# Designing a minibinder for a Nevskiaceae helix-turn-helix protein

The target is a helix-turn-helix protein from Nevskiaceae, possibly a single domain of it.

Target sequence: MVRPRRLTSRQVLAANVRQERARVQWSQEELGSRARISQTYVSQVESGQRAVSIDVLDQLADAFSLDPSQLLRRR

Starting binder sequence: MSDEDDDEEKRRERLKKRMKLYIDNHIEDIEEYAEDNPKLKEILKDILKEYKDLKKAMENSDDIEEIRKMHKKVFNLLEPADDIILEELEQ

Predicted starting complex, target first:
Amino acid sequence: MVRPRRLTSRQVLAANVRQERARVQWSQEELGSRARISQTYVSQVESGQRAVSIDVLDQLADAFSLDPSQLLRRR
Amino acid sequence: MSDEDDDEEKRRERLKKRMKLYIDNHIEDIEEYAEDNPKLKEILKDILKEYKDLKKAMENSDDIEEIRKMHKKVFNLLEPADDIILEELEQ
């Protein structure tokens, strides 16, 4: 049996973005519009395929009205 | 010192704190990957050094634009390695 690994920062961000988008009931397209990034970029972030620059982290946090540290919070 | 100077100084400090948190998270991730995976240790060795150097440089600079440029350079080194990291962790 393989012990669960600690999530990476990109995996933590992916999970937090998915959770917040579900909370506000937005599509990926709507999040992209509010954060001024493409829907494809949102999809890549939420799948853990893409790390984000500090600027994009700020844009995502602003869209959700969160402090950026909340999107980096591990659980 | 004017109110505008005080507000700009406070904004700069908040940005630096946010960047420190982001950089610290990446350093911690890389150190964890390298501890248990010799392949990732070799791949990430230089990237880890660059992140630590960035953290030190940020402590010695008040130039927000310079810090953003430095972070972008280090981030561009990490991004190509991301697929390899993800593949190794999911196996």

All structures and binding effects described here are computed predictions, not measurements.

## 1. Position 89

The starting binder has no reliable pose, so its contacts are unknown. What follows from changing leucine 89 to aspartate, in helix 3?

Prediction: The modelled interface deteriorates. This variant also lacks a reliable pose, so contacts offer no explanation.

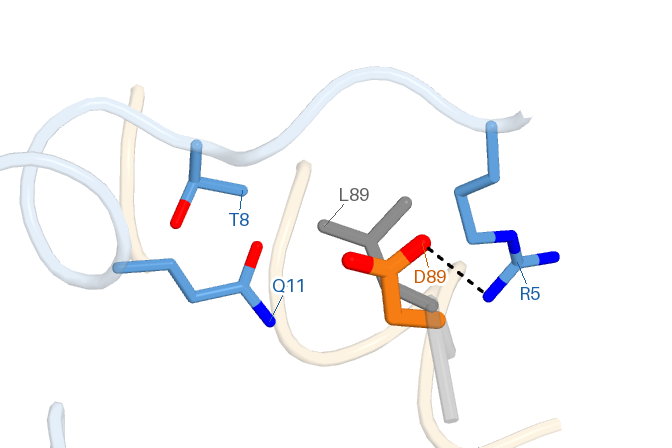
Leucine 89 to aspartate near target Arg5, Thr8 and Gln11, with the old side chain gray, the new one orange and target residues blue. Here and below, any dashes link polar atoms that lie close in one sampled model; the text counts only contacts that most of the models share.

## 2. Positions 18 and 82

Still without known contacts, what if we change arginine 18 to tyrosine in helix 1 and aspartate 82 to phenylalanine in helix 3?

Prediction: The modelled interface holds about level, and the start remains the running best. A pose does emerge, with Tyr18 against target Pro68, Ser69 and Leu72, and Phe82 against target Arg10.

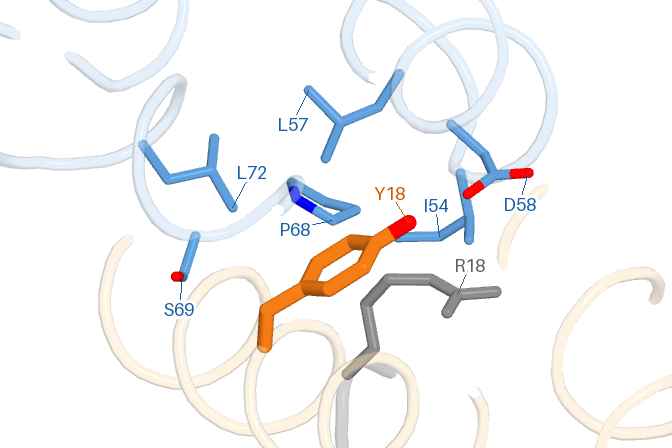
Arginine 18 to tyrosine, with target Ile54, Leu57, Asp58, Pro68, Ser69 and Leu72.

## 3. Positions 2 and 26

How does the starting binder respond to changing serine 2 to phenylalanine and histidine 26 to leucine, both in helix 1?

Prediction: The modelled interface improves, making this the running best. Phe2 finds no lasting contact and Leu26 only grazes target Ser9 and Ala51, too little to explain the gain.

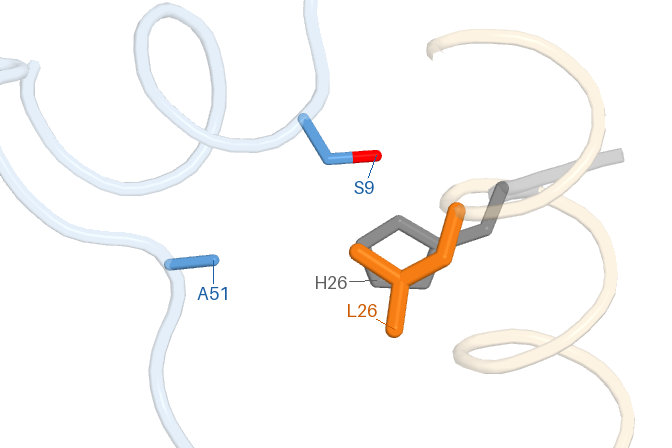
Histidine 26 to leucine, with target Ser9 and Ala51.

## 4. Position 86

In helix 3, the binder's Leu86 rests on target Gln49. What comes of changing leucine 86 to tryptophan?

Prediction: The modelled interface improves, and Trp86 is kept. It reaches target Gly48 as well as Gln49. Glycine leaves the backbone exposed, which probably suits a broad, flat ring.

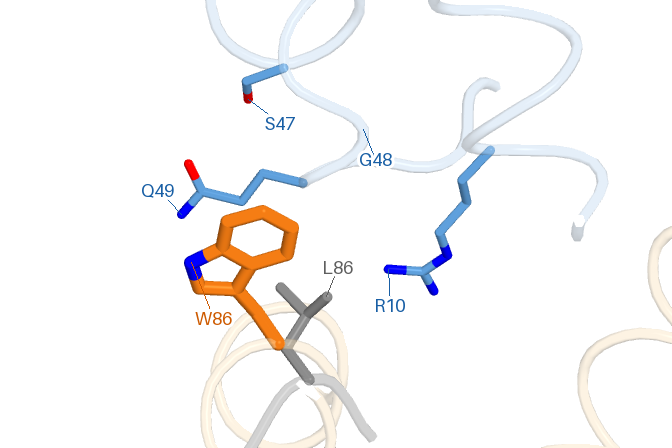
Leucine 86 to tryptophan, with target Arg10, Ser47, Gly48 and Gln49.

## 5. Positions 3 and 82

The binder's Asp3 has no stable contact, while Asp82 forms a salt bridge with target Arg10. What if we change aspartate 3 to tyrosine and aspartate 82 to phenylalanine?

Prediction: The modelled interface deteriorates sharply, leaving no dependable pose. The lost charge pair is the likelier cause, though Tyr3 may contribute.

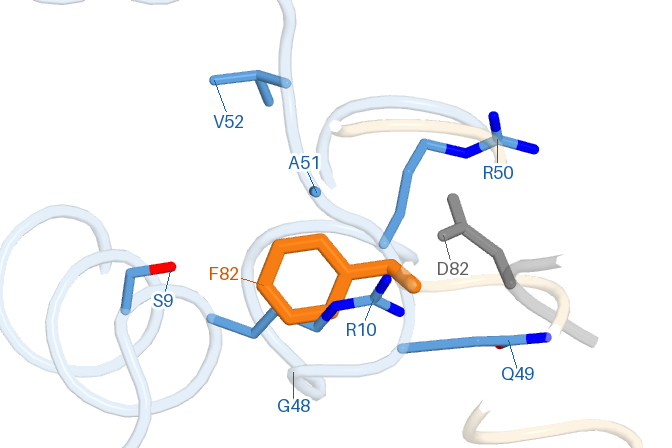
Aspartate 82 to phenylalanine, overlaid on the earlier pose, with target Ser9, Arg10 and Gly48 through Val52.

## 6. Positions 68 and 86

The binder's Arg68, in helix 3, pairs with target Asp55 and Asp58; Trp86 covers target Gly48 and Gln49. What happens on changing arginine 68 to lysine and tryptophan 86 to serine?

Prediction: A large deterioration leaves the modelled interface without a clear pose. Lysine may span two carboxylates less well than arginine's forked tip, and serine offers little packing surface. Either could matter.

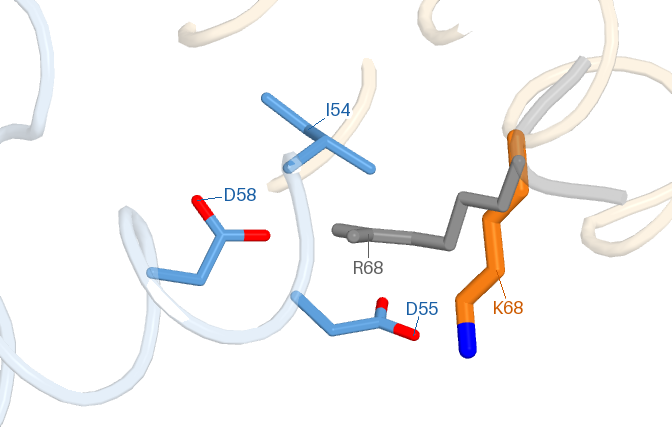
Arginine 68 to lysine, with target Ile54, Asp55 and Asp58.

## 7. Positions 68 and 79

Along helix 3 from Arg68 and its two aspartate partners, the binder's Glu79 bridges to target Arg50. What about arginine 68 to lysine with glutamate 79 to aspartate?

Prediction: The modelled interface deteriorates greatly, and the pose becomes uncertain. Both charges are preserved, suggesting that reach and shape matter at one or both sites.

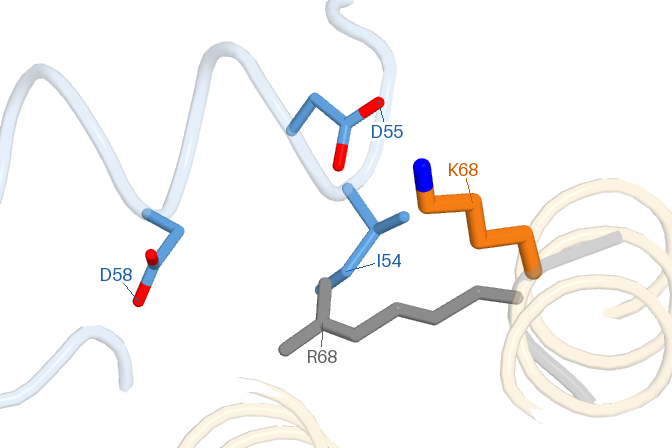
Arginine 68 to lysine, beside target Ile54, Asp55 and Asp58.

## 8. Positions 36, 71 and 85

The binder's loop residue Asp36 pairs with target Arg5. In helix 3, His71 lies on target Ser53 and Ile54, and Ile85 on target Arg10. What results from aspartate 36 to isoleucine, histidine 71 to glutamate and isoleucine 85 to glutamine?

Prediction: The modelled interface deteriorates severely, with no trustworthy pose. Glu71 might be repelled by target Asp55, but the other changes also disturb contacts.

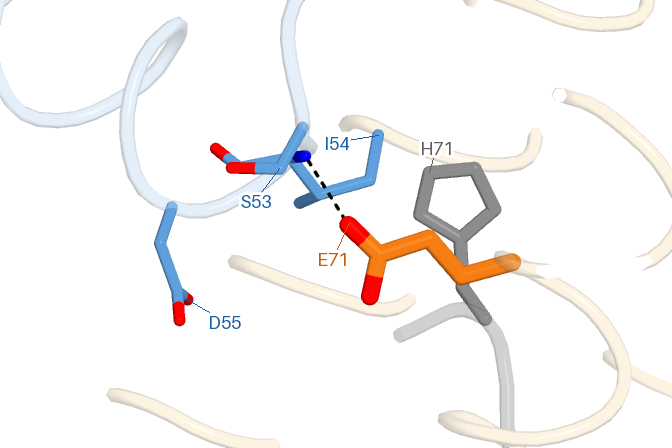
Histidine 71 to glutamate, with target Ser53, Ile54 and Asp55.

## 9. Positions 18, 25 and 28

In helix 1, the binder's Arg18 rests on target Pro68, Asn25 brushes target Ser9 and Arg74, and Glu28 grazes target Arg6. How do arginine 18 to tyrosine, asparagine 25 to leucine and glutamate 28 to leucine fare?

Prediction: The modelled interface improves, and all three join the running best. Tyr18 packs against target Ile54, Leu57, Pro68 and Ser69 and hydrogen-bonds to Asp58. Leu25 meets target Leu72, while Leu28 still only grazes Arg6. Better coverage of this largely hydrophobic patch plausibly helps, though no change is tested alone.

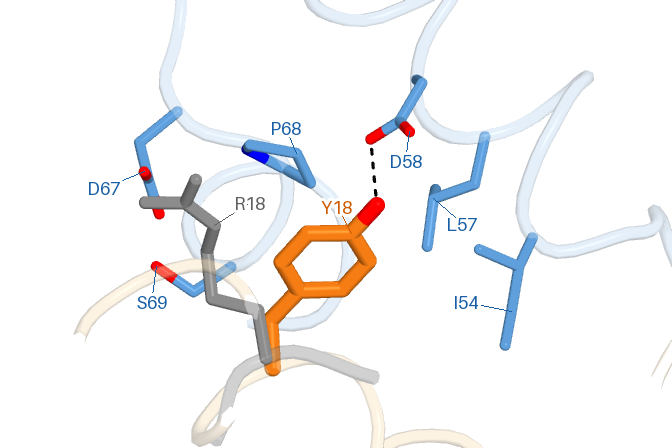
Arginine 18 to tyrosine, with target Ile54, Leu57, Asp58, Asp67, Pro68 and Ser69.

## 10. Positions 82 and 85

Target Arg10 pairs with the binder's Asp82 and packs against its Ile85. What if we change aspartate 82 to tyrosine and isoleucine 85 to glutamine?

Prediction: The modelled interface deteriorates. Tyr82 lies against Arg10, but Gln85 makes no lasting contact. The binder's Asp29 also loses its bridge to target Arg6, and Trp86 its packing on target Gln49. A neutral ring seems not to repay these losses.

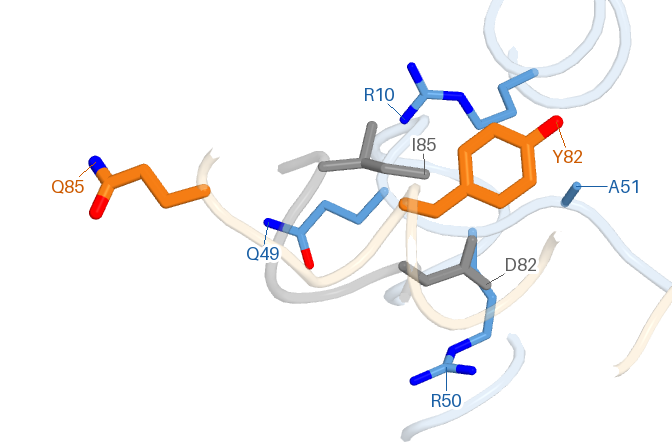
Aspartate 82 to tyrosine and isoleucine 85 to glutamine, with target Arg10, Gln49, Arg50 and Ala51.

## 11. Positions 23, 79 and 82

The binder's Ile23, in helix 1, brushes target Ile54, while Glu79 and Asp82 pair with target Arg50 and Arg10. What follows from isoleucine 23 to phenylalanine, glutamate 79 to aspartate and aspartate 82 to tyrosine?

Prediction: Here the modelled interface deteriorates and the binder shifts. Phe23 has no steady partner, Asp79 grazes target Arg10 and Ala51, and Tyr82 rests on target Thr8 and Arg10. The binder's Tyr18 trades target Ile54 and Leu57 for Asp67. Losing both salt bridges probably outweighs a new one between binder Asp29 and target Arg74.

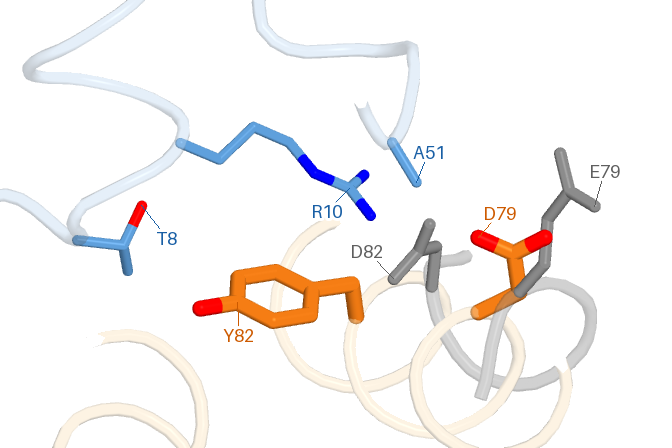
Aspartate 82 to tyrosine and glutamate 79 to aspartate, with the old binder overlaid on the new pose, near target Thr8, Arg10 and Ala51.

## 12. Position 82

The binder's Asp82 still pairs with target Arg10. What does aspartate 82 to phenylalanine do alone?

Prediction: The modelled interface deteriorates. Phe82 hardly reaches Arg10, binder Ile85 loses that same contact, and binder Asp29 parts from target Arg6. This isolated change suggests that the salt bridge helps seat the binder. It may also have offset a benefit from Tyr18 in variant 2.

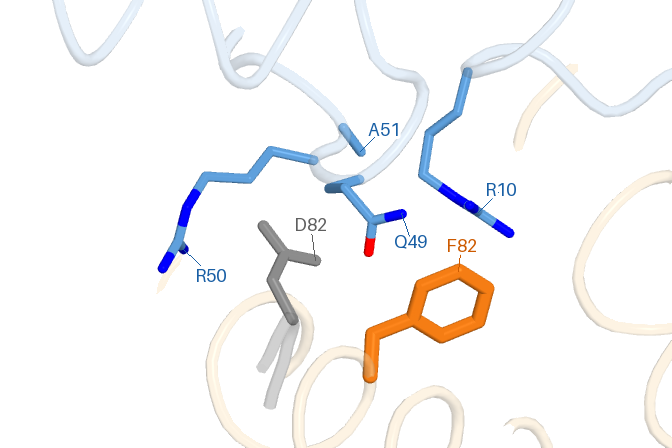
Aspartate 82 to phenylalanine, with target Arg10, Gln49, Arg50 and Ala51.

## 13. Positions 68 and 71

The binder's Arg68 bridges target Asp55 and Asp58, and His71 lies on target Ser53 and Ile54. What about arginine 68 to asparagine with histidine 71 to tryptophan?

Prediction: The modelled interface deteriorates steeply, and no convincing pose remains. Short, neutral asparagine cannot form the salt bridges, and tryptophan may crowd the site.

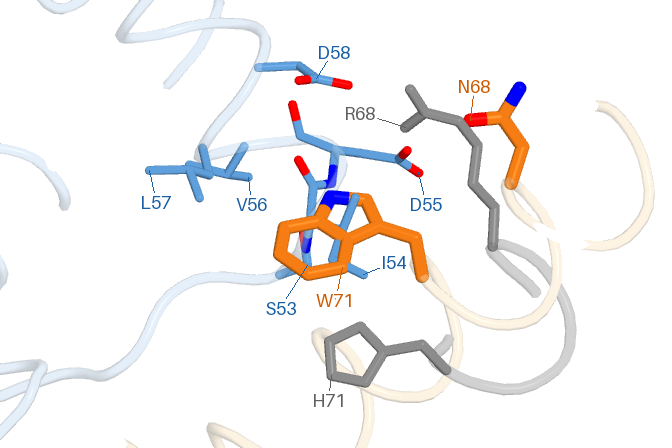
Histidine 71 to tryptophan and arginine 68 to asparagine, overlaid on the earlier pose, with target Ser53 through Asp58.

## 14. Positions 21, 78 and 85

The binder's Leu21, in helix 1, meets target Leu72. In helix 3, Leu78 skims target Arg10 and Ala51, and Ile85 packs against Arg10. How do leucine 21 to isoleucine, leucine 78 to valine and isoleucine 85 to leucine fare?

Prediction: The deterioration in the modelled interface is large, with no reliable pose. Contacts do not identify the cause. Isoleucine and valine favor helices less than leucine does, which may contribute.

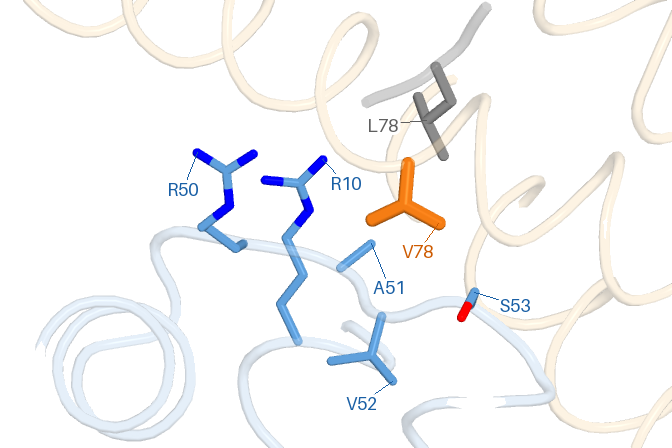
Leucine 78 to valine, overlaid on the earlier pose, with target Arg10 and Arg50 through Ser53.

## 15. Position 77

The binder's Leu77, in helix 3, has no steady contact with the target. What happens on changing leucine 77 to glutamate?

Prediction: The modelled interface deteriorates, although Glu77 also stays clear of the target. Binder Ile85 leaves target Arg10, while Tyr18 and Glu32 gain packing on target Asp58 and Arg6, respectively. The effect appears indirect, perhaps through the binder's own packing.

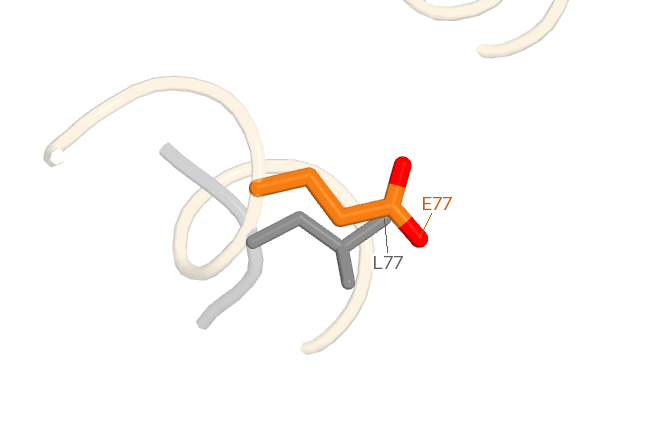
Leucine 77 to glutamate, with no target residue near enough to draw.

## 16. Positions 14, 21 and 33

In helix 1, the binder's Arg14 pairs with target Asp67, and Leu21 meets target Leu72. Tyr33 rests on target Thr8 and hydrogen-bonds to Arg10. What comes of arginine 14 to phenylalanine, leucine 21 to arginine and tyrosine 33 to phenylalanine?

Prediction: The modelled interface improves, and all three are kept. Phe14 packs against Asp67, Arg21 only brushes Leu72, and Phe33 covers Thr8 and Arg10. Binder His71 gains a hydrogen bond to the backbone of target Ile54, which Tyr18 no longer touches. These mixed exchanges single out no cause.

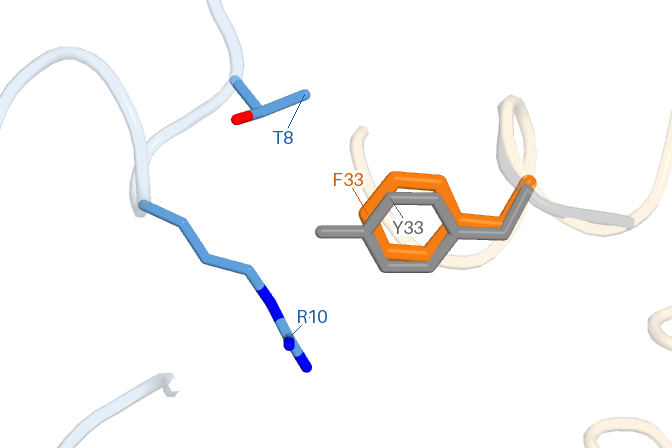
Tyrosine 33 to phenylalanine, with target Thr8 and Arg10.

## The best design and its lessons

The best design combines variants 3, 4, 9 and 16. Its modelled interface is well defined and greatly improved over the start.

Final binder sequence: MFDEDDDEEKRREFLKKYMKRYIDLLILDIEEFAEDNPKLKEILKDILKEYKDLKKAMENSDDIEEIRKMHKKVFNLLEPADDIIWEELEQ

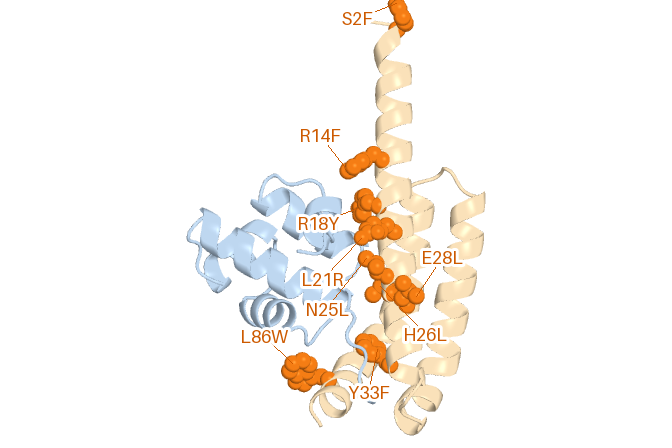
The final complex, with the target pale blue, the binder pale orange and side chains differing from the start as orange spheres.

On helix 1, the predictions favor aromatic and hydrophobic side chains over the target's Val52, Ile54, Leu57, Pro68 and Leu72. The binder's Tyr18, Met19 and Tyr22 cover this patch, with Tyr18 hydrogen-bonding to Asp58 and Tyr22 to the Val52 backbone. Further along, the binder's acidic Asp29 and Glu32 pair with target Arg6, and Phe33 covers target Thr8 and Arg10.

On helix 3, they favor arginine at 68 for target Asp55 and Asp58, and aspartate at 82 for target Arg10. Rings suit the stretch between those sites: binder His71 and Phe75 lie along target Ala51 to Ile54, and Trp86 covers target Gly48 and Gln49.

The predictions argue against an aromatic residue at binder position 82 and against acids at 77 and, less informatively, 89. Every variant altering 68, 71, 79 or 85 also fares worse, even with similar side chains, though always alongside other changes. Finally, they favor judging each salt bridge separately: the best design gives up the one at position 14 and keeps those at 68 and 82.